Changing a nanobody against a DUF1902 protein

The target is the DUF1902 domain-containing protein from Caldithrix sp. RBG_13_44_9: MRTLDKIVFRGYAKKEEDIWVAICIDLNIAAQGNGVKEAMDTCSEMISEYIEFVCKQYPDQLGKYIPRPAPKEFIEEYNQMMKLIIGKEESKKIPSKLWSYESENLALCGA

The starting nanobody, numbered sequentially along its chain, is: QVQLQESGGGLVQAGGSLRLSCAASGNPDALSNGGWYRQAPGKEREFVAAILRAGLLLYADSVKGRFTISRDNAKNTVYLQMNSLKPEDTAVYYCASPFSGYWGQGTQVTVSS

Computed backbone of the complex, before any changes:
Amino acid sequence: MRTLDKIVFRGYAKKEEDIWVAICIDLNIAAQGNGVKEAMDTCSEMISEYIEFVCKQYPDQLGKYIPRPAPKEFIEEYNQMMKLIIGKEESKKIPSKLWSYESENLALCGA
Amino acid sequence: QVQLQESGGGLVQAGGSLRLSCAASGNPDALSNGGWYRQAPGKEREFVAAILRAGLLLYADSVKGRFTISRDNAKNTVYLQMNSLKPEDTAVYYCASPFSGYWGQGTQVTVSS
């Protein structure tokens, strides 16, 4: 049930005007990009930096810093997008995408 | 080539304050992730504070509530405001770009009782 070599952090991306925003709801980290891939890649880099730093500097306090949930409105937006995908419906008004970040080494932070 | 230059260290009495600065040159993104570390004589270098590009601020437990890290992106400079200083804060303070491996030369902070 617990996969010690992988931890999953949930997120979504959406287009706002002429820019994409990617949001990690489990760490409250967001990034922008000129396309969905750029926004998600930048967000993933920020997540990796945060996890690496917390693991190095707070190895005995991981639960205090991970997870670090986003405000409720972002979590609700994620849940609404998930509901549409499970029901096989697409949002036709705002381009959006679900994604996740997998940390292969989070279980090894204390090492 | 990236260079980090600390300034603002010195001698101060316990309870006093100092503000350290770290200016980066050679790369405008060098301090997008910035940190402060310190090393007292005979001890290993230890983490003090960091400011990550996600806007996240992190502090060692020993300095929480007394030290504040901040960044001025226009000046490519990171600051450490140190209040309520204690003799155990005496150390050489180093600025770093923690994921790029760049370090400053260090600035001495001495807190007298």

All structures and binding outcomes here are computational estimates, and none has been measured.

What happens with A54R, at a CDR2 alanine that rests against the target's I29 and M46? The change is expected to reduce affinity, so the starting design remains the current lead. The arginine lies along target E45, M46 and E49, with a salt bridge to E45 and a backbone hydrogen bond to E49. However, binder R53 leaves target M46 and binder L56 leaves target R68, suggesting that the long side chain unsettles its neighbours.

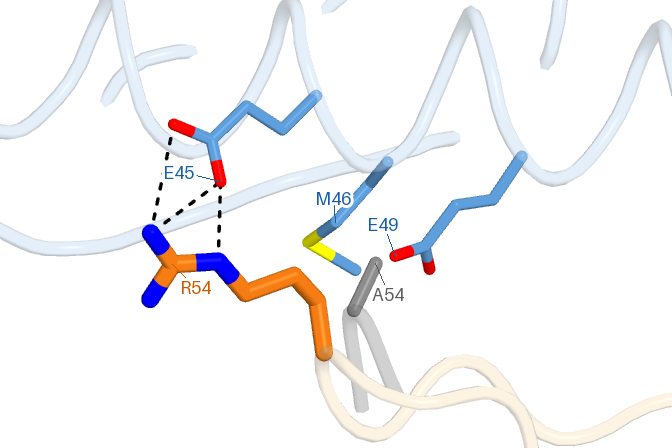
A54R by target E45, M46 and E49, with the old binder laid onto the new pose, the old side chain gray, the new one orange and target residues blue. In every panel, a dashed line is a polar contact in that particular model; the text goes by what most predictions agree on, which may be fewer bonds.

How does L52I fare, where the CDR2 leucine sits against target Y50 and F53? It is predicted to be severely damaging. No reliable binding pose emerges. Isoleucine is as hydrophobic as leucine but branches closer to the backbone, so shape probably matters here.

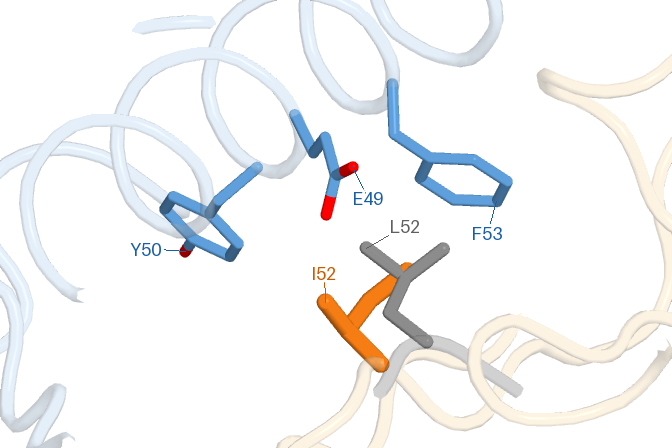
L52I with target E49, Y50 and F53.

What if L52N is combined with L56N, when binder L52 touches target Y50 and F53 and its CDR2 neighbour L56 touches target I29, Y50 and R68? The pair is expected to reduce affinity sharply, and the binder cannot be placed with confidence. Polar amides are likely poor partners for this largely hydrophobic surface, though neither change can be singled out.

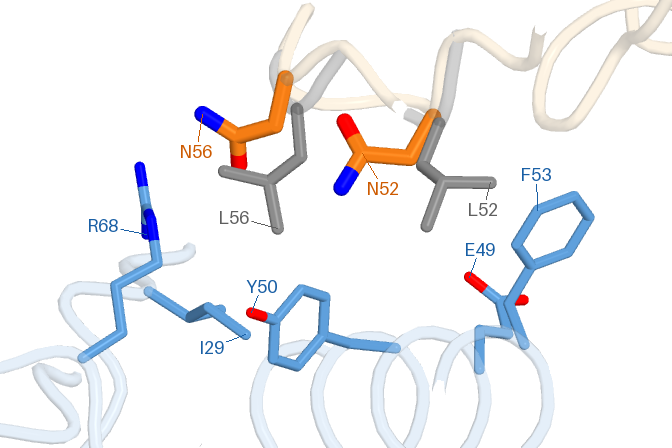
L52N and L56N laid onto the earlier pose, with target I29, E49, Y50, F53 and R68.

What comes of P98V, at a CDR3 proline in contact with target F53? This step is predicted to be highly advantageous, and the variant becomes the current lead. Valine keeps the F53 contact while the pose shifts. Binder framework residue Y37 now meets and hydrogen-bonds to target Q57, binder L52 moves from target Y50 and F53 to E49, and binder A50 leaves F53. Replacing the proline ring with a compact hydrophobic side chain may let the loop, and with it the whole binder, settle better.

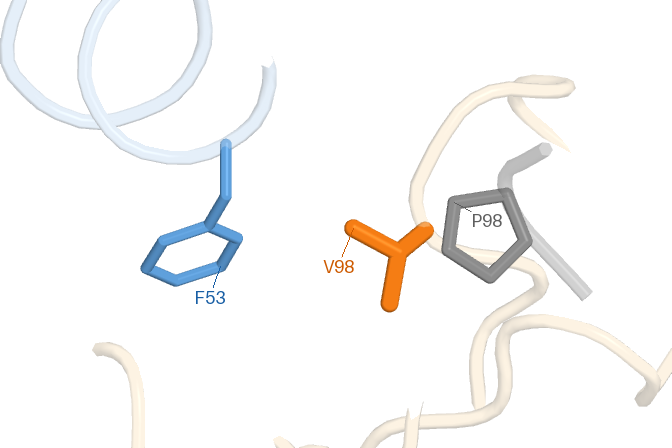
P98V beside target F53.

What does L58M do, at a CDR2 leucine that now lies against target Y50 and F53? It is predicted to be damaging, and the current lead stands. Methionine keeps both partners and reaches target Y58 and Y65, but binder L56 loses target I29 and M46, and binder Y37 fits less closely against target Q57. The longer reach seems to cost packing elsewhere.

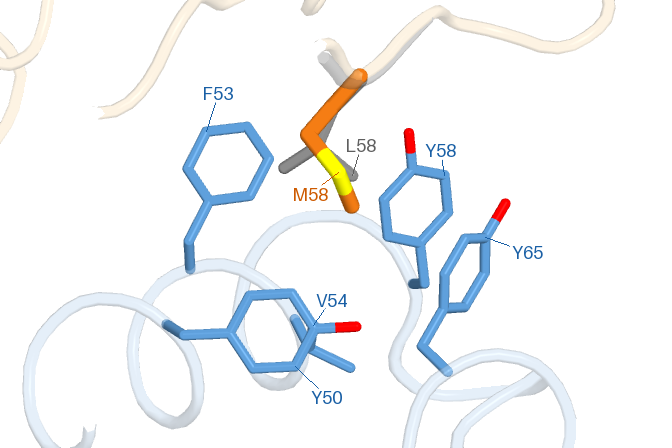
L58M with target Y50, F53, V54, Y58 and Y65, the old binder laid onto the new pose.

How about L52R with F99K, where binder L52 touches target E49 and the CDR3 residue F99 rests on target E52 and F53? Together they are expected to reduce affinity greatly. The prediction offers no dependable pose. Positive charges might seem suited to the glutamates, but losing hydrophobic packing could outweigh that attraction. Either change, or both, may be responsible.

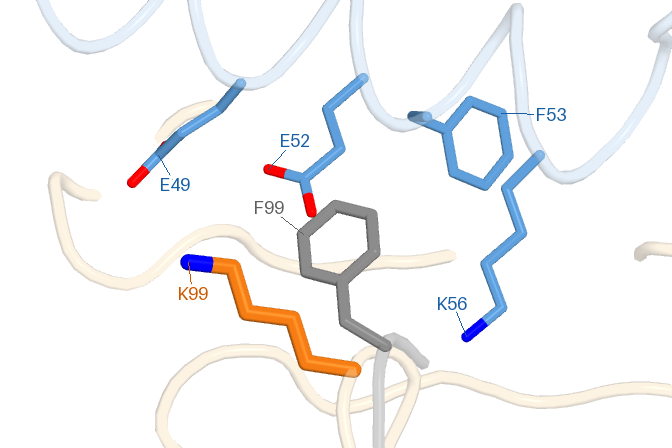
F99K laid onto the earlier pose, with target E49, E52, F53 and K56.

What follows from L52P and L58R, replacing the binder leucines that meet target E49 and target Y50 and F53, respectively? Heavy damage is predicted, with the binding arrangement left uncertain. Proline may distort CDR2, and arginine brings charge to an aromatic patch, but this step cannot separate their effects.

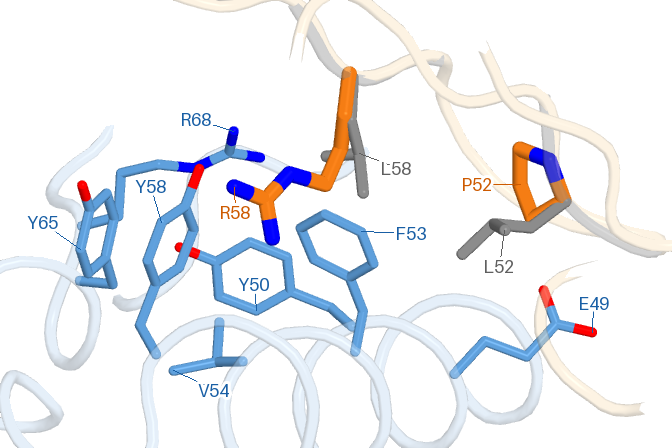
L58R and L52P laid onto the earlier pose, with target E49, Y50, F53, V54, Y58, Y65 and R68.

What is the effect of L56S, where the leucine nestles among target I29, M46 and Y50? This change is expected to reduce affinity steeply. No convincing pose is found. A small polar serine probably leaves this hydrophobic patch uncovered, which would also fit the earlier result with asparagine.

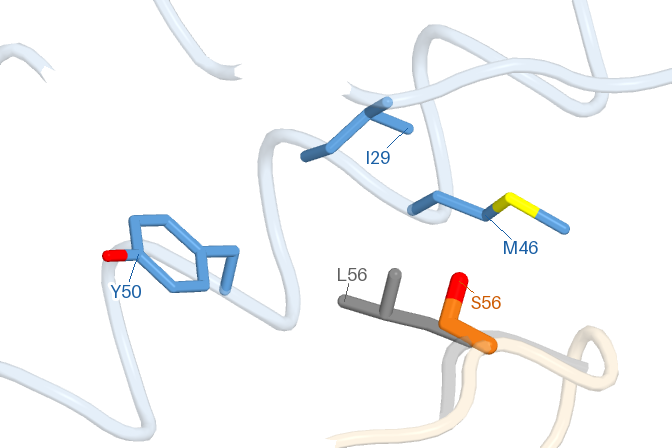
L56S laid onto the earlier pose, with target I29, M46 and Y50.

Where does L58E lead, given the leucine's contacts with target Y50 and F53? It is predicted to be very damaging. The glutamate keeps F53, gives up Y50 and hydrogen-bonds to target Y58 and Y65. The pose shifts, and binder N33 gains a hydrogen bond to target E49 while binder Y37 loses target Q57 altogether. The new bonds apparently cannot repay that rearrangement and the cost of placing a charge among aromatic rings.

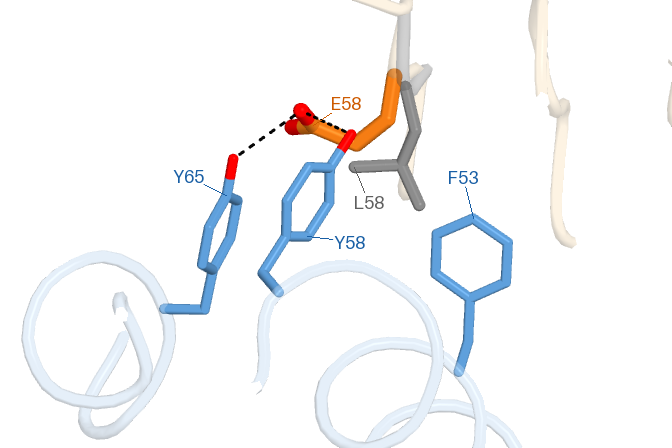
L58E with target F53, Y58 and Y65, the old binder laid onto the new pose.

What about V98H, at the valine that touches target F53? A large reduction in affinity is expected. The variant has no trustworthy pose. Histidine is bulkier and more polar than either valine or proline, and may not fit beside the target's ring.

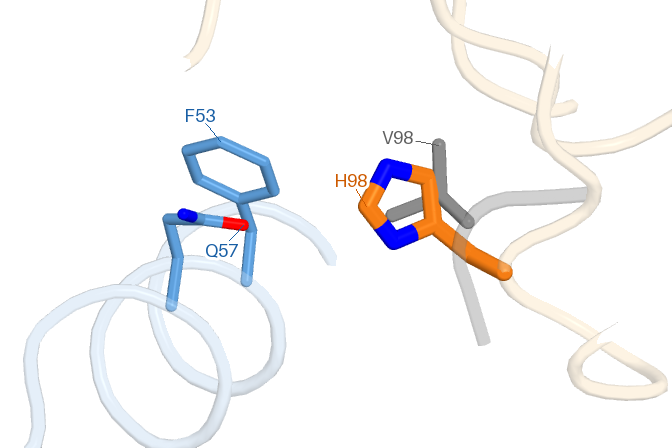
V98H laid onto the earlier pose, with target F53 and Q57.

How does A54Y turn out, now that the alanine sits against target E45 and M46 and its backbone hydrogen-bonds to E49? The prediction is that it is strongly damaging. Tyrosine touches all of these residues, but the backbone bond is gone. Its ring may push the loop away from a snug position on the target helix.

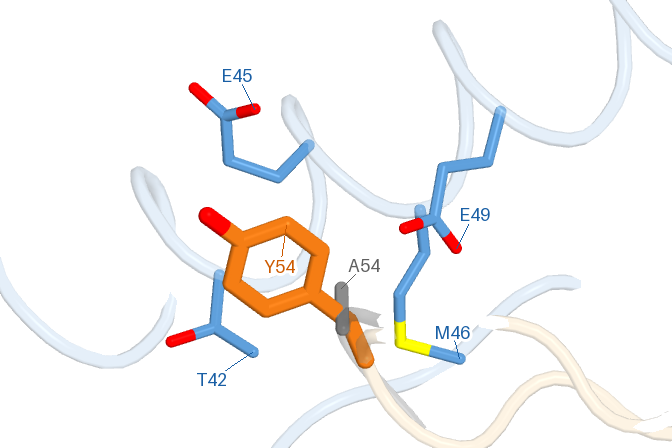
A54Y with target T42, E45, M46 and E49.

What if A54R is paired with F99Y, when binder A54 meets target E45, M46 and E49 and binder F99 meets target E52 and F53? The combination is expected to reduce affinity substantially. Arginine keeps the backbone bond to E49, forms a salt bridge with E45 and hydrogen-bonds to target T42, but leaves M46. Tyrosine keeps the phenylalanine's partners, adds target K56 and hydrogen-bonds to the F53 backbone. These mostly added contacts do not explain the result, and since A54R was tried alone only in the starting design, the share due to F99Y is unclear.

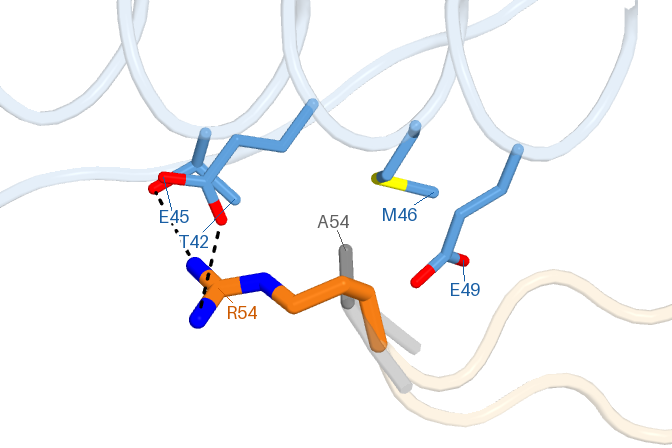
A54R with target T42, E45, M46 and E49.

What results from P28S with L52F, where the CDR1 proline has no consistent target contact and the leucine touches target E49? The pair is expected to enhance affinity, and both changes join P98V in the current lead. Binder S28 also makes no lasting contact, whereas binder F52 spans target E49 and F53. E49 gains a hydrogen bond from the backbone of binder R53 and a contact with binder L56, although binder Y37 loosens its packing on target Q57. Aromatic contact with F53 is a plausible reason for the gain, but an indirect effect of P28S cannot be excluded.

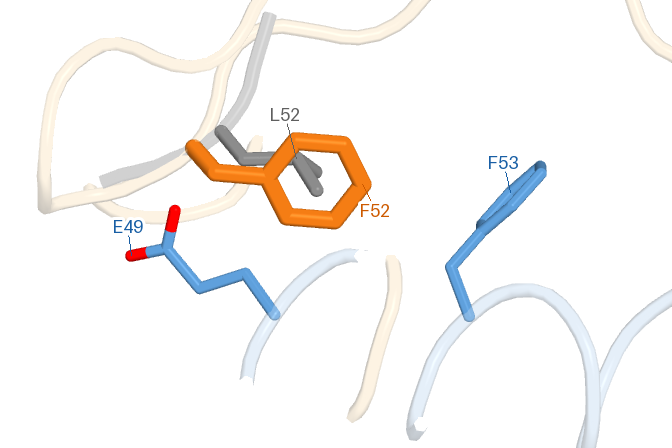
L52F with target E49 and F53.

What does A54K bring, at the alanine that still lies by target E45 and M46 with a backbone bond to E49? Affinity is expected to be reduced, so the current lead is kept. Lysine preserves that bond and forms a salt bridge with E45, but loses M46. Taken with arginine and tyrosine, this suggests that a small side chain matters more here than a complementary charge.

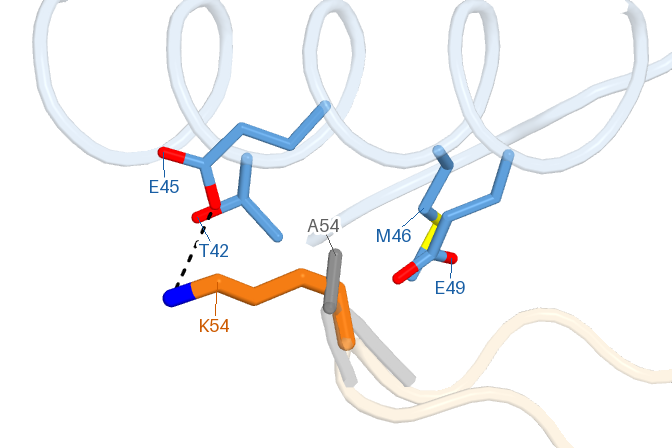
A54K with target T42, E45, M46 and E49.

How do F52M and L58S fare together, when binder F52 covers target E49 and F53 and binder L58 covers target Y50 and F53? They are predicted to be seriously damaging, and no pose can be assigned with confidence. Both changes plausibly strip packing from F53, though their separate costs are unknown.

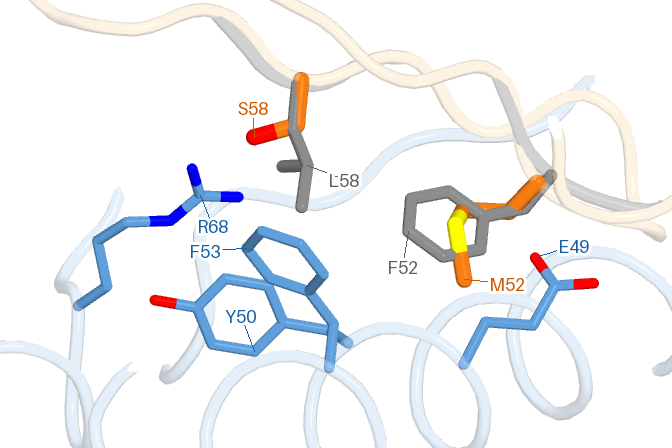
L58S and F52M laid onto the earlier pose, with target E49, Y50, F53 and R68.

What happens with L58I, at the same leucine against target Y50 and F53? It is predicted to be tolerated, with affinity about unchanged, and the current lead retains leucine. Isoleucine touches the same residues. This position seems to accept either branched shape, unlike binder position 52.

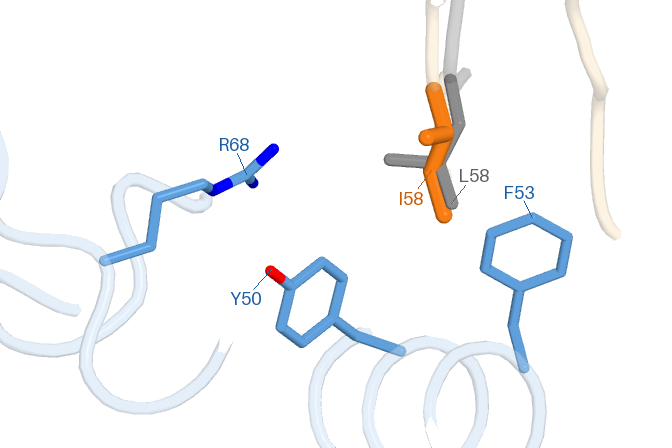
L58I with target Y50, F53 and R68.

Which design is best overall? It carries P28S, L52F and P98V, has a confidently modelled interface, and is expected to have greatly enhanced affinity over the start: QVQLQESGGGLVQAGGSLRLSCAASGNSDALSNGGWYRQAPGKEREFVAAIFRAGLLLYADSVKGRFTISRDNAKNTVYLQMNSLKPEDTAVYYCASVFSGYWGQGTQVTVSS

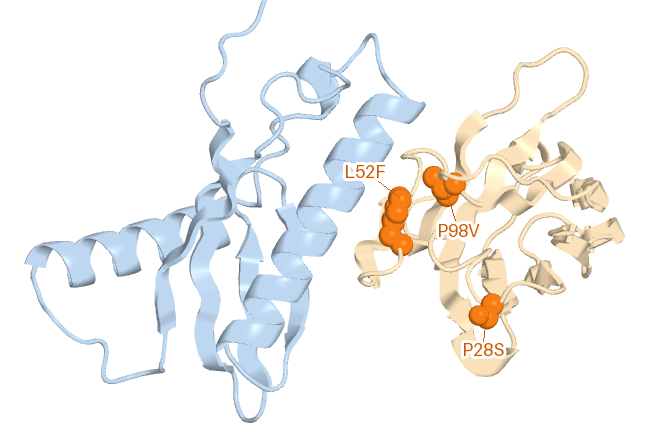
The final complex, with the target pale blue, the binder pale orange and the side chains that differ from the start as orange spheres.

What does this target want from a binder? The predictions favor hydrophobic cover for its helical face around F53, supplied by binder F47, F52, L58, V98 and F99, with binder L56 filling the patch at target I29, M46 and Y50. They favor leucine at binder position 56, leucine or isoleucine at 58, a compact valine at 98 and a small alanine at 54. Phenylalanine is favored at 52, with the caveat that it arrived alongside P28S, and it remains at 99, where replacements were tried only in pairs. Modelled hydrogen bonds complete the interface, from binder Y37 to target Q57, from the backbones of binder R53 and A54 to target E49, and from the backbone of binder V98 to target K56.

The predictions argue against bulk at binder position 54, isoleucine at 52, histidine at 98, methionine at 58, and polar or charged replacements at 56 and 58. Although the target offers several glutamates, every variant that added a positive charge near them is expected to reduce affinity.